Nanobody replacements against a PTS sugar transporter subunit IIA

The surface this nanobody covered, on the Enterococcus PTS sugar transporter subunit IIA, was a patch of loops bordered by helices, with exposed hydrophobic side chains set among charged ones. The binder approached it through CDR2 and CDR3.

Target sequence: MNEILTEDNVFLELPFSKKSELFKYLIKSDATRSVNNWVQTLKDVLKRESELSTGFVKGIAIPHGISSGVTKAAVIIGKLKNPIDWETIDGQSVNLVFLILSPKESKDQTHLKILAKIAEQLADEDVIEKIIKADSADQIINLLKEEI

Starting nanobody: QVQLQESGGGLVQAGGSLRLSCAASGRTSSIVANGWFRQAPGKEREFVATIQGDGFLSYYTDSVKGRFTISRDNAKNTVYLQMNSLKPDDTAVYYCAAIEGGRSSTISPSQYDYWGQGTQVTVSS

A model of the two together, with the target as the first chain:
């Protein structure tokens, strides 16, 4: 769990205005060497998003994908400079994104457990407020590790 | 066609627990999200909980957060609502519902394609 959450996979002040540009950037920027085929990974993430939006609440989205282009689970965090229009449960635009990538051969459904824990923590408005106010990747990761 | 059947309702004292089940049959492979709604007498049907897609992205109305848990059983095509620490205000008919692909909101009843018949939950003080 702790090895999946790394400050090297946190990207702040992102300028993207479209989901596809954001997903492409985050996938290609993965610092944990979890992605060996970014084209296939991007396709799988976009397909999952098209089935039902992963926009959540309070400015958060949790896009995810199971892909043959992924060799091990990865969590990639993006904080946007300006909110993206994103169909969300509460109708708010998205400014904080938790991209979760999982390999196809995970028997334990590890990405589902990670997603559930992250979504549970991000239902707490105080946690969201702290993450939004954080000035560094290290602060964001430490906040998540305390809550997970 | 998808058919949904709720079970597990009943009478329980405040502070008690119930587990509702929603068994799905028919063409269930097209379901992309499930929800639980409830309706108290004289009130409109209200959102309780939803679970999306393959990933257990779930969300709850504020009054049930921390007390209710929505979950899925892959093998049984069944969605559950575990209700703990029940309060008299939780008394209602509970409905399960499902979305068949391509919908945008999981908290609005109008977005759900299939509905169960409902199961009564009564919480006495």
């Amino acid at each position: 769990m702790n090895e999946i959450l790394t400050e090297d996979n946190v990207f702040l002040e992102l300028p993207f205005s479209k989901k596809s540009e954001l997903f492409k950037y985050l996938i290609k920027s993965d610092a944990t060497r979890s992605v060996n085929n970014w084209v296939q990974t991007l396709k799988d993430v976009l397909k999952r998003e098209s089935e039902l939006s992963t926009g959540f609440v309070k400015g958060i989205a949790i896009p995810h994908g199971i892909s043959s282009g992924v060799t091990k689970a990865a969590v990639i965090i993006g904080k946007l400079k300006n909110p993206i229009d994103w169909e969300t449960i509460d109708g708010q635009s998205v400014n904080l994104v938790f991209l979760i990538l999982s390999p196809k051969e995970s028997k334990d459904q590890t990405h589902l457990k990670i997603l559930a824990k992250i979504a549970e923590q991000l239902a707490d408005e105080d946690v969201i407020e702290k993450i939004i106010k954080a000035d560094s990747a290290d602060q964001i990761i430490n906040l998540l590790k305390e809550e997970i | 066609q998808v058919q949904l059947q709720e079970s597990g309702g009943g009478l329980v004292q405040a502070g008690g627990s119930l587990r509702l089940s929603c068994a799905a049959s028919g063409r269930t492979s097209s379901i992309v999200a499930n929800g639980w709604f409830r309706q108290a007498p004289g009130k409109e049907r209200e959102f309780v909980a939803t679970i999306q897609g393959d990933g257990f992205l779930s969300y709850y109305t504020d009054s049930v957060k921390g007390r209710f848990t929505i979950s899925r059983d892959n093998a049984k095509n069944t969605v559950y609502l575990q209700m703990n620490s029940l309060k008299p205000d939780d008394t209602a008919v509970y409905y399960c519902a499902a979305i068949e692909g391509g919908r945008s909101s999981t908290i609005s009843p109008s977005q759900y394609d299939y509905w169960g018949q409902g199961t009564q939950v009564t919480v006495s003080s």

All structures and effects here came from computational prediction, with designs compared by their modelled interfaces, and none was measured. Each design was built on the best one so far, called the baseline. Residues are numbered sequentially along each chain, without an antibody numbering scheme.

1. The binder's phenylalanine 56, a CDR2 residue resting against target Leu112, was changed to isoleucine. The design ranked about level with the baseline, which was kept. Ile56 lay against target His64 instead, suggesting that a smaller hydrophobic side chain could find comparable packing nearby.

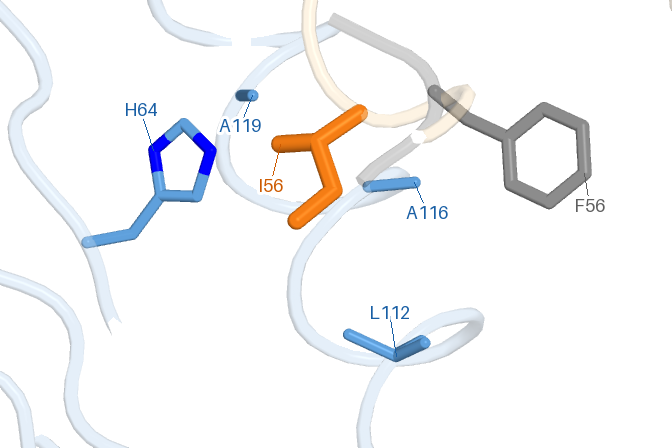
Phenylalanine 56 to isoleucine near target His64, Leu112, Ala116 and Ala119, with the old side chain gray, the new one orange and target residues blue. In every panel, a dashed line is a polar contact in that particular model; the text goes by what most predictions agree on, which may be fewer bonds.

2. Next door in CDR2, leucine 57 to aspartate replaced a side chain that packed against target Thr54 and Phe56. Predicted binding diminished sharply, and the replacement was dropped. The binder could not be placed reliably, so there were no contacts to read, but a carboxylate would probably be costly to bury against an aromatic ring.

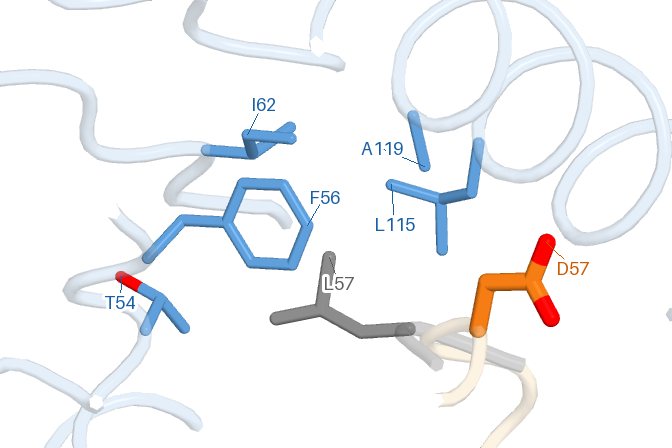
Leucine 57 to aspartate, with target Thr54, Phe56, Ile62, Leu115 and Ala119.

3. In CDR3, serine 104 to lysine replaced a residue that touched target Glu87 and hydrogen bonded to it. The ranking hardly moved, and the baseline stayed. Lys104 only grazed target Leu52 and Glu87, so the opposite charges apparently offered no net gain.

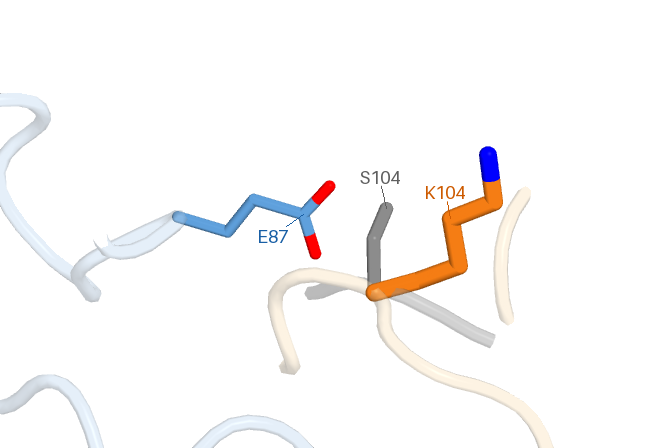
Serine 104 to lysine beside target Glu87.

4. This design combined tyrosine 59 to lysine in CDR2 with glycine 102 to valine in CDR3. The tyrosine lay across target Phe56, Val57 and Ile89, while the glycine just brushed target Glu51. The pair ranked far worse and was discarded. No dependable model of the complex emerged. Lost aromatic packing or a less flexible CDR3 could each have been responsible.

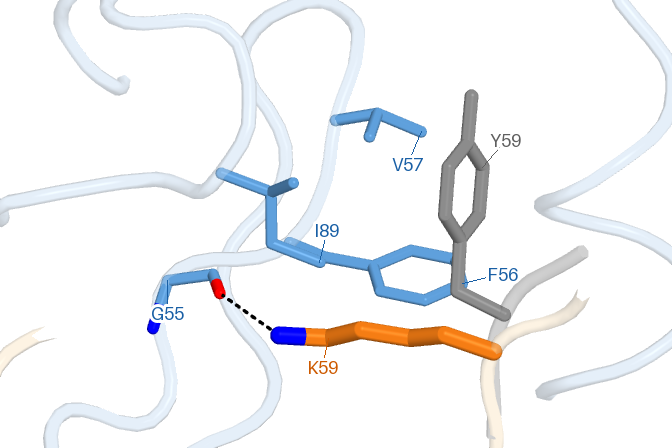
Tyrosine 59 to lysine, with target Gly55, Phe56, Val57 and Ile89.

5. Aspartate 54 to glutamine in CDR2 came with serine 104 to alanine. The aspartate formed a salt bridge with target Arg48, and the serine a hydrogen bond with target Glu87. Together the replacements were predicted to diminish binding, and neither was kept. The binder's placement was uncertain. Both removed chemistry suited to a charged partner, but their effects could not be separated.

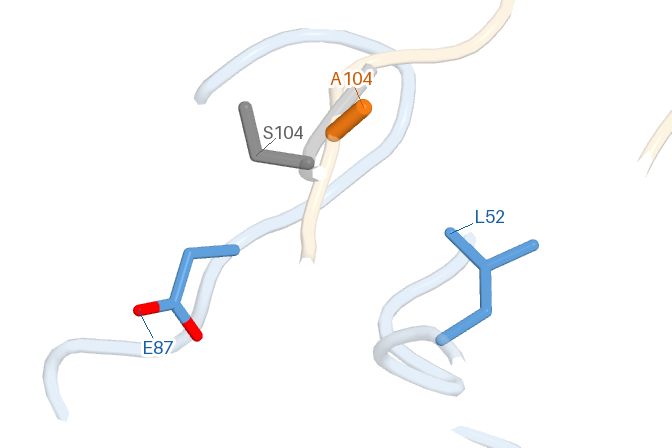
Serine 104 to alanine, with target Leu52 and Glu87.

6. Serine 58 to leucine and tyrosine 59 to arginine altered adjacent CDR2 positions. The serine skimmed target Phe56, while the tyrosine covered that ring along with target Val57 and Ile89. This design ranked much worse and was set aside, with no trustworthy binding geometry. As in design 4, a charge had replaced the tyrosine, a plausible cause, though the accompanying replacement again confounded it.

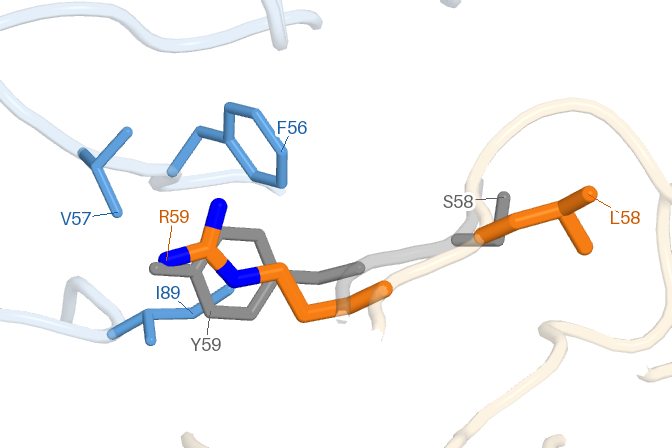
Serine 58 to leucine and tyrosine 59 to arginine, with target Phe56, Val57 and Ile89.

7. Threonine 106 to serine removed a methyl group from a CDR3 residue in glancing contact with target Ile89. It was predicted to boost binding greatly and became the baseline. Ser106 itself still only grazed Ile89. Elsewhere, binder Asp54 gained packing against target Leu52, and binder Arg103 formed a backbone-to-backbone hydrogen bond with target Ser53, while binder Ile107 gave up its packing on Ile89. The local contact did not explain the gain; losing the branch may have let the loop settle differently.

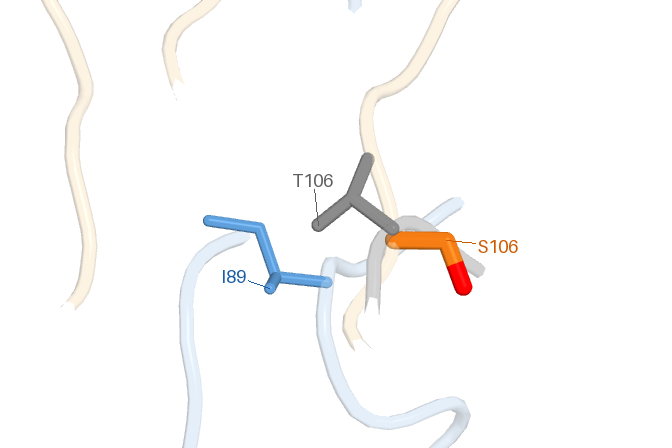
Threonine 106 to serine beside target Ile89, with the old binder superposed on the new pose.

8. Isoleucine 107 to proline altered a CDR3 residue that now packed against target Asp90 and shared a backbone hydrogen bond with target Ile89. The design ranked far worse, so isoleucine stayed. Pro107 touched Ile89 but lacked the hydrogen bond. Binder Asp54 left target Leu52 and bonded to His64, and binder Phe56 reached target Ile100. Proline has no amide hydrogen and restricts the backbone, either of which could have disrupted the pairing.

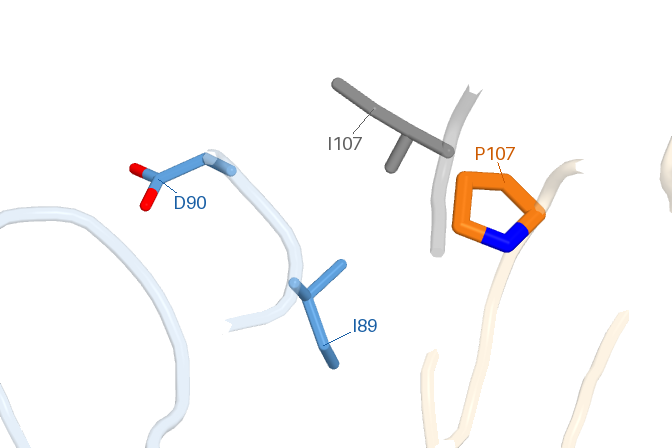
Isoleucine 107 to proline, with target Ile89 and Asp90.

9. Phenylalanine 56 to tryptophan was paired with isoleucine 107 to leucine. The phenylalanine sat against target His64, Leu112 and Leu115, and the isoleucine met target Ile89 and Asp90 as before. A large drop in predicted binding left the baseline unchanged. Trp56 touched target Ile62, His64 and Leu115, while Leu107 packed on Ile89 and Asp90 without the backbone bond. The Asp54 and Arg103 contacts gained in design 7 also vanished. Either the larger ring or the altered branching may have displaced the binder.

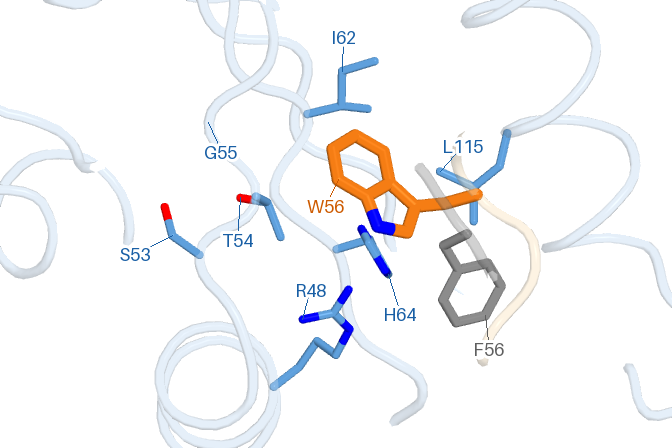
Phenylalanine 56 to tryptophan, with target Arg48, Ser53, Thr54, Gly55, Ile62, His64 and Leu115.

10. Serine 105 to leucine enlarged a CDR3 residue that lightly touched target Thr88 and Ile89. The result ranked much worse and was not carried forward. Leu105 did pack against Ile89, but binder Arg103 lost its salt bridge to target Glu87, and binder Asp54 lost contact with target Leu52. The added bulk seemed to win local packing at the expense of the wider fit.

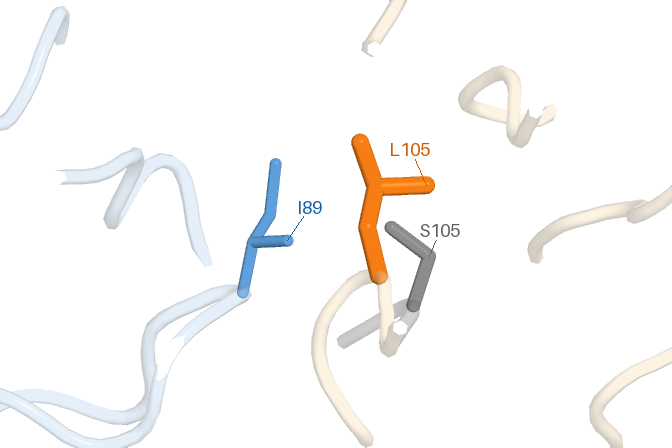
Serine 105 to leucine beside target Ile89.

11. Tyrosine 59 to arginine was made alone. In this baseline the tyrosine packed against target Phe56, Val57 and Ile89 and also hydrogen bonded to target Glu125. The replacement was predicted to diminish binding severely and was rejected. No reliable complex was obtained. Although arginine could in principle pair with Glu125, it was probably a poor substitute for a ring on that hydrophobic patch.

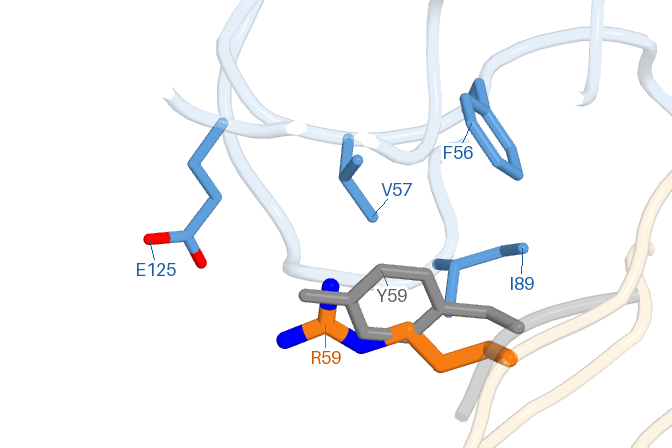
Tyrosine 59 to arginine, with target Phe56, Val57, Ile89 and Glu125.

12. Serine 104 to asparagine and serine 105 to alanine changed neighbouring CDR3 residues, the first resting on target Glu87 and the second skimming target Thr88 and Ile89. The design ranked better and became the baseline. Asn104 packed against target Ser53 and hydrogen bonded to the backbones of target Gly55 and Glu87. Ala105 packed against Ile89, as did binder Leu57. An amide bridging the target's loops and a small nonpolar neighbour both made chemical sense, but neither could be credited alone.

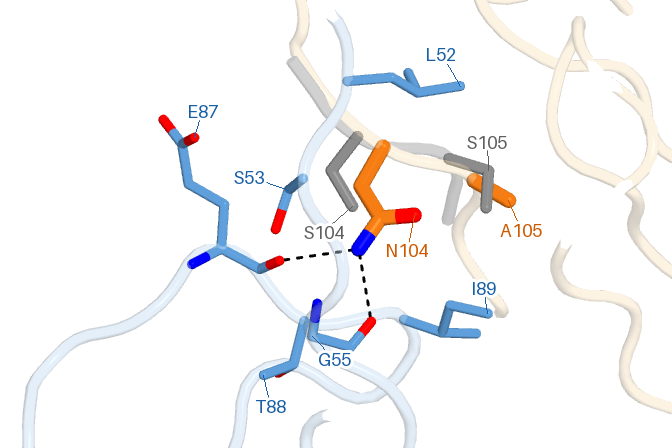
Serine 104 to asparagine and serine 105 to alanine, with target Leu52, Ser53, Gly55, Glu87, Thr88 and Ile89.

13. Leucine 57 to isoleucine accompanied tyrosine 59 to aspartate. Both original residues touched target Phe56 and Ile89, with the leucine also reaching Thr54 and the tyrosine Val57 and Glu125. Predicted binding diminished steeply, and the baseline held. Ile57 lost Ile89, and Asp59 retained only Phe56. The aspartate was the likelier culprit, given the other charged replacements at position 59, though the isoleucine may have contributed.

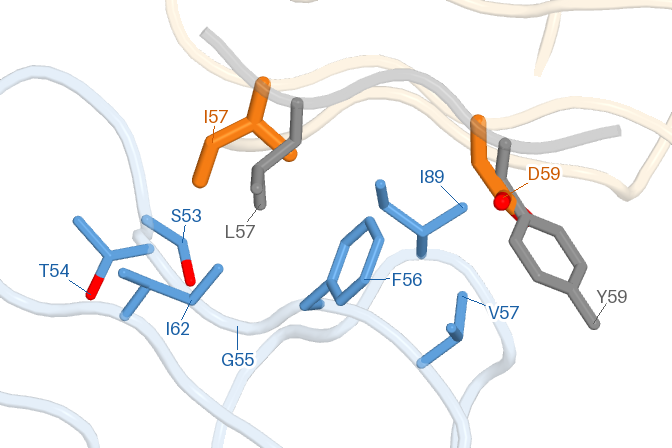
Leucine 57 to isoleucine and tyrosine 59 to aspartate, with target Ser53 through Val57, Ile62 and Ile89.

14. Asparagine 104 to arginine replaced the amide that touched target Ser53 and bonded to the backbones of target Gly55 and Glu87. It ranked worse, and asparagine was retained. Arg104 lay against Glu87 and bonded to the backbone of target Thr88, while binder Arg103 gained a bond to the backbone of target Ser50. These apparently did not compensate for the lost bridge. Like lysine in design 3, the long cation formed no salt bridge with Glu87.

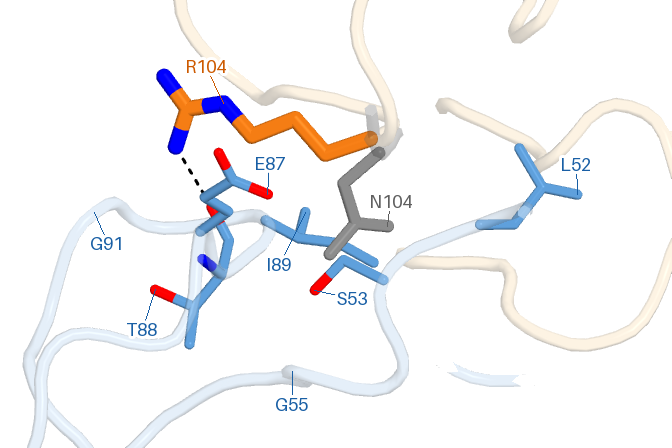
Asparagine 104 to arginine, with target Leu52, Ser53, Gly55, Glu87, Thr88, Ile89 and Gly91.

15. Leucine 57 to glutamate replaced the side chain lying against target Thr54, Phe56 and Ile89. The design ranked far worse and was dropped. Glu57 touched only target Phe56. The binder's own Phe56 lost target Ile62, and its framework Lys65 lost a hydrogen bond to the backbone of target Ala123. As with aspartate, an acid seemed ill suited to this largely nonpolar site.

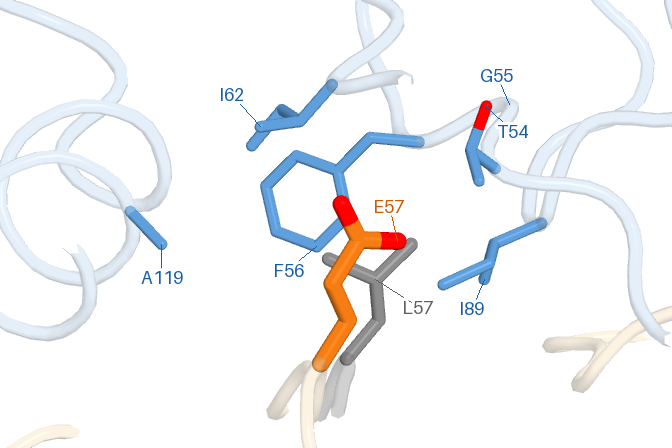
Leucine 57 to glutamate, with target Thr54, Gly55, Phe56, Ile62, Ile89 and Ala119.

The best design overall was design 12, carrying threonine 106 to serine, serine 104 to asparagine and serine 105 to alanine. It ranked far better than the starting nanobody, and its interface was predicted with confidence.

Final nanobody: QVQLQESGGGLVQAGGSLRLSCAASGRTSSIVANGWFRQAPGKEREFVATIQGDGFLSYYTDSVKGRFTISRDNAKNTVYLQMNSLKPDDTAVYYCAAIEGGRNASISPSQYDYWGQGTQVTVSS

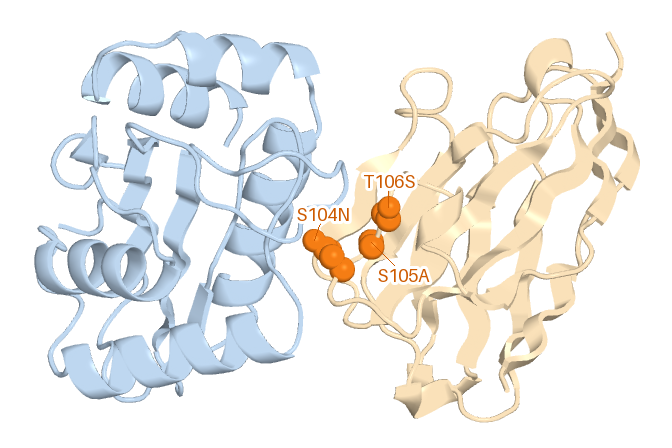
The whole final complex, with the target pale blue, the binder pale orange and side chains differing from the start shown as orange spheres.

The predictions favored a binder that covered target Phe56, Val57 and Ile89 with Leu57 and Tyr59, the tyrosine also bonding to target Glu125. Binder position 56 suited a hydrophobic side chain near target His64, with phenylalanine and isoleucine comparable in the starting design. Around this core, binder Asp54 paired with target Arg48 and binder Arg103 with target Glu87, although neither was tested alone.

In CDR3, the predictions favored compact residues and backbone hydrogen bonds: Asn104 bridging the target's loops, Ala105 against target Ile89, serine at 106, and Ile107 pairing with the Ile89 backbone. They argued against acids at 57, charges at 59, bulk at 105 and proline at 107, and gave no reason to put a long positive side chain at 104.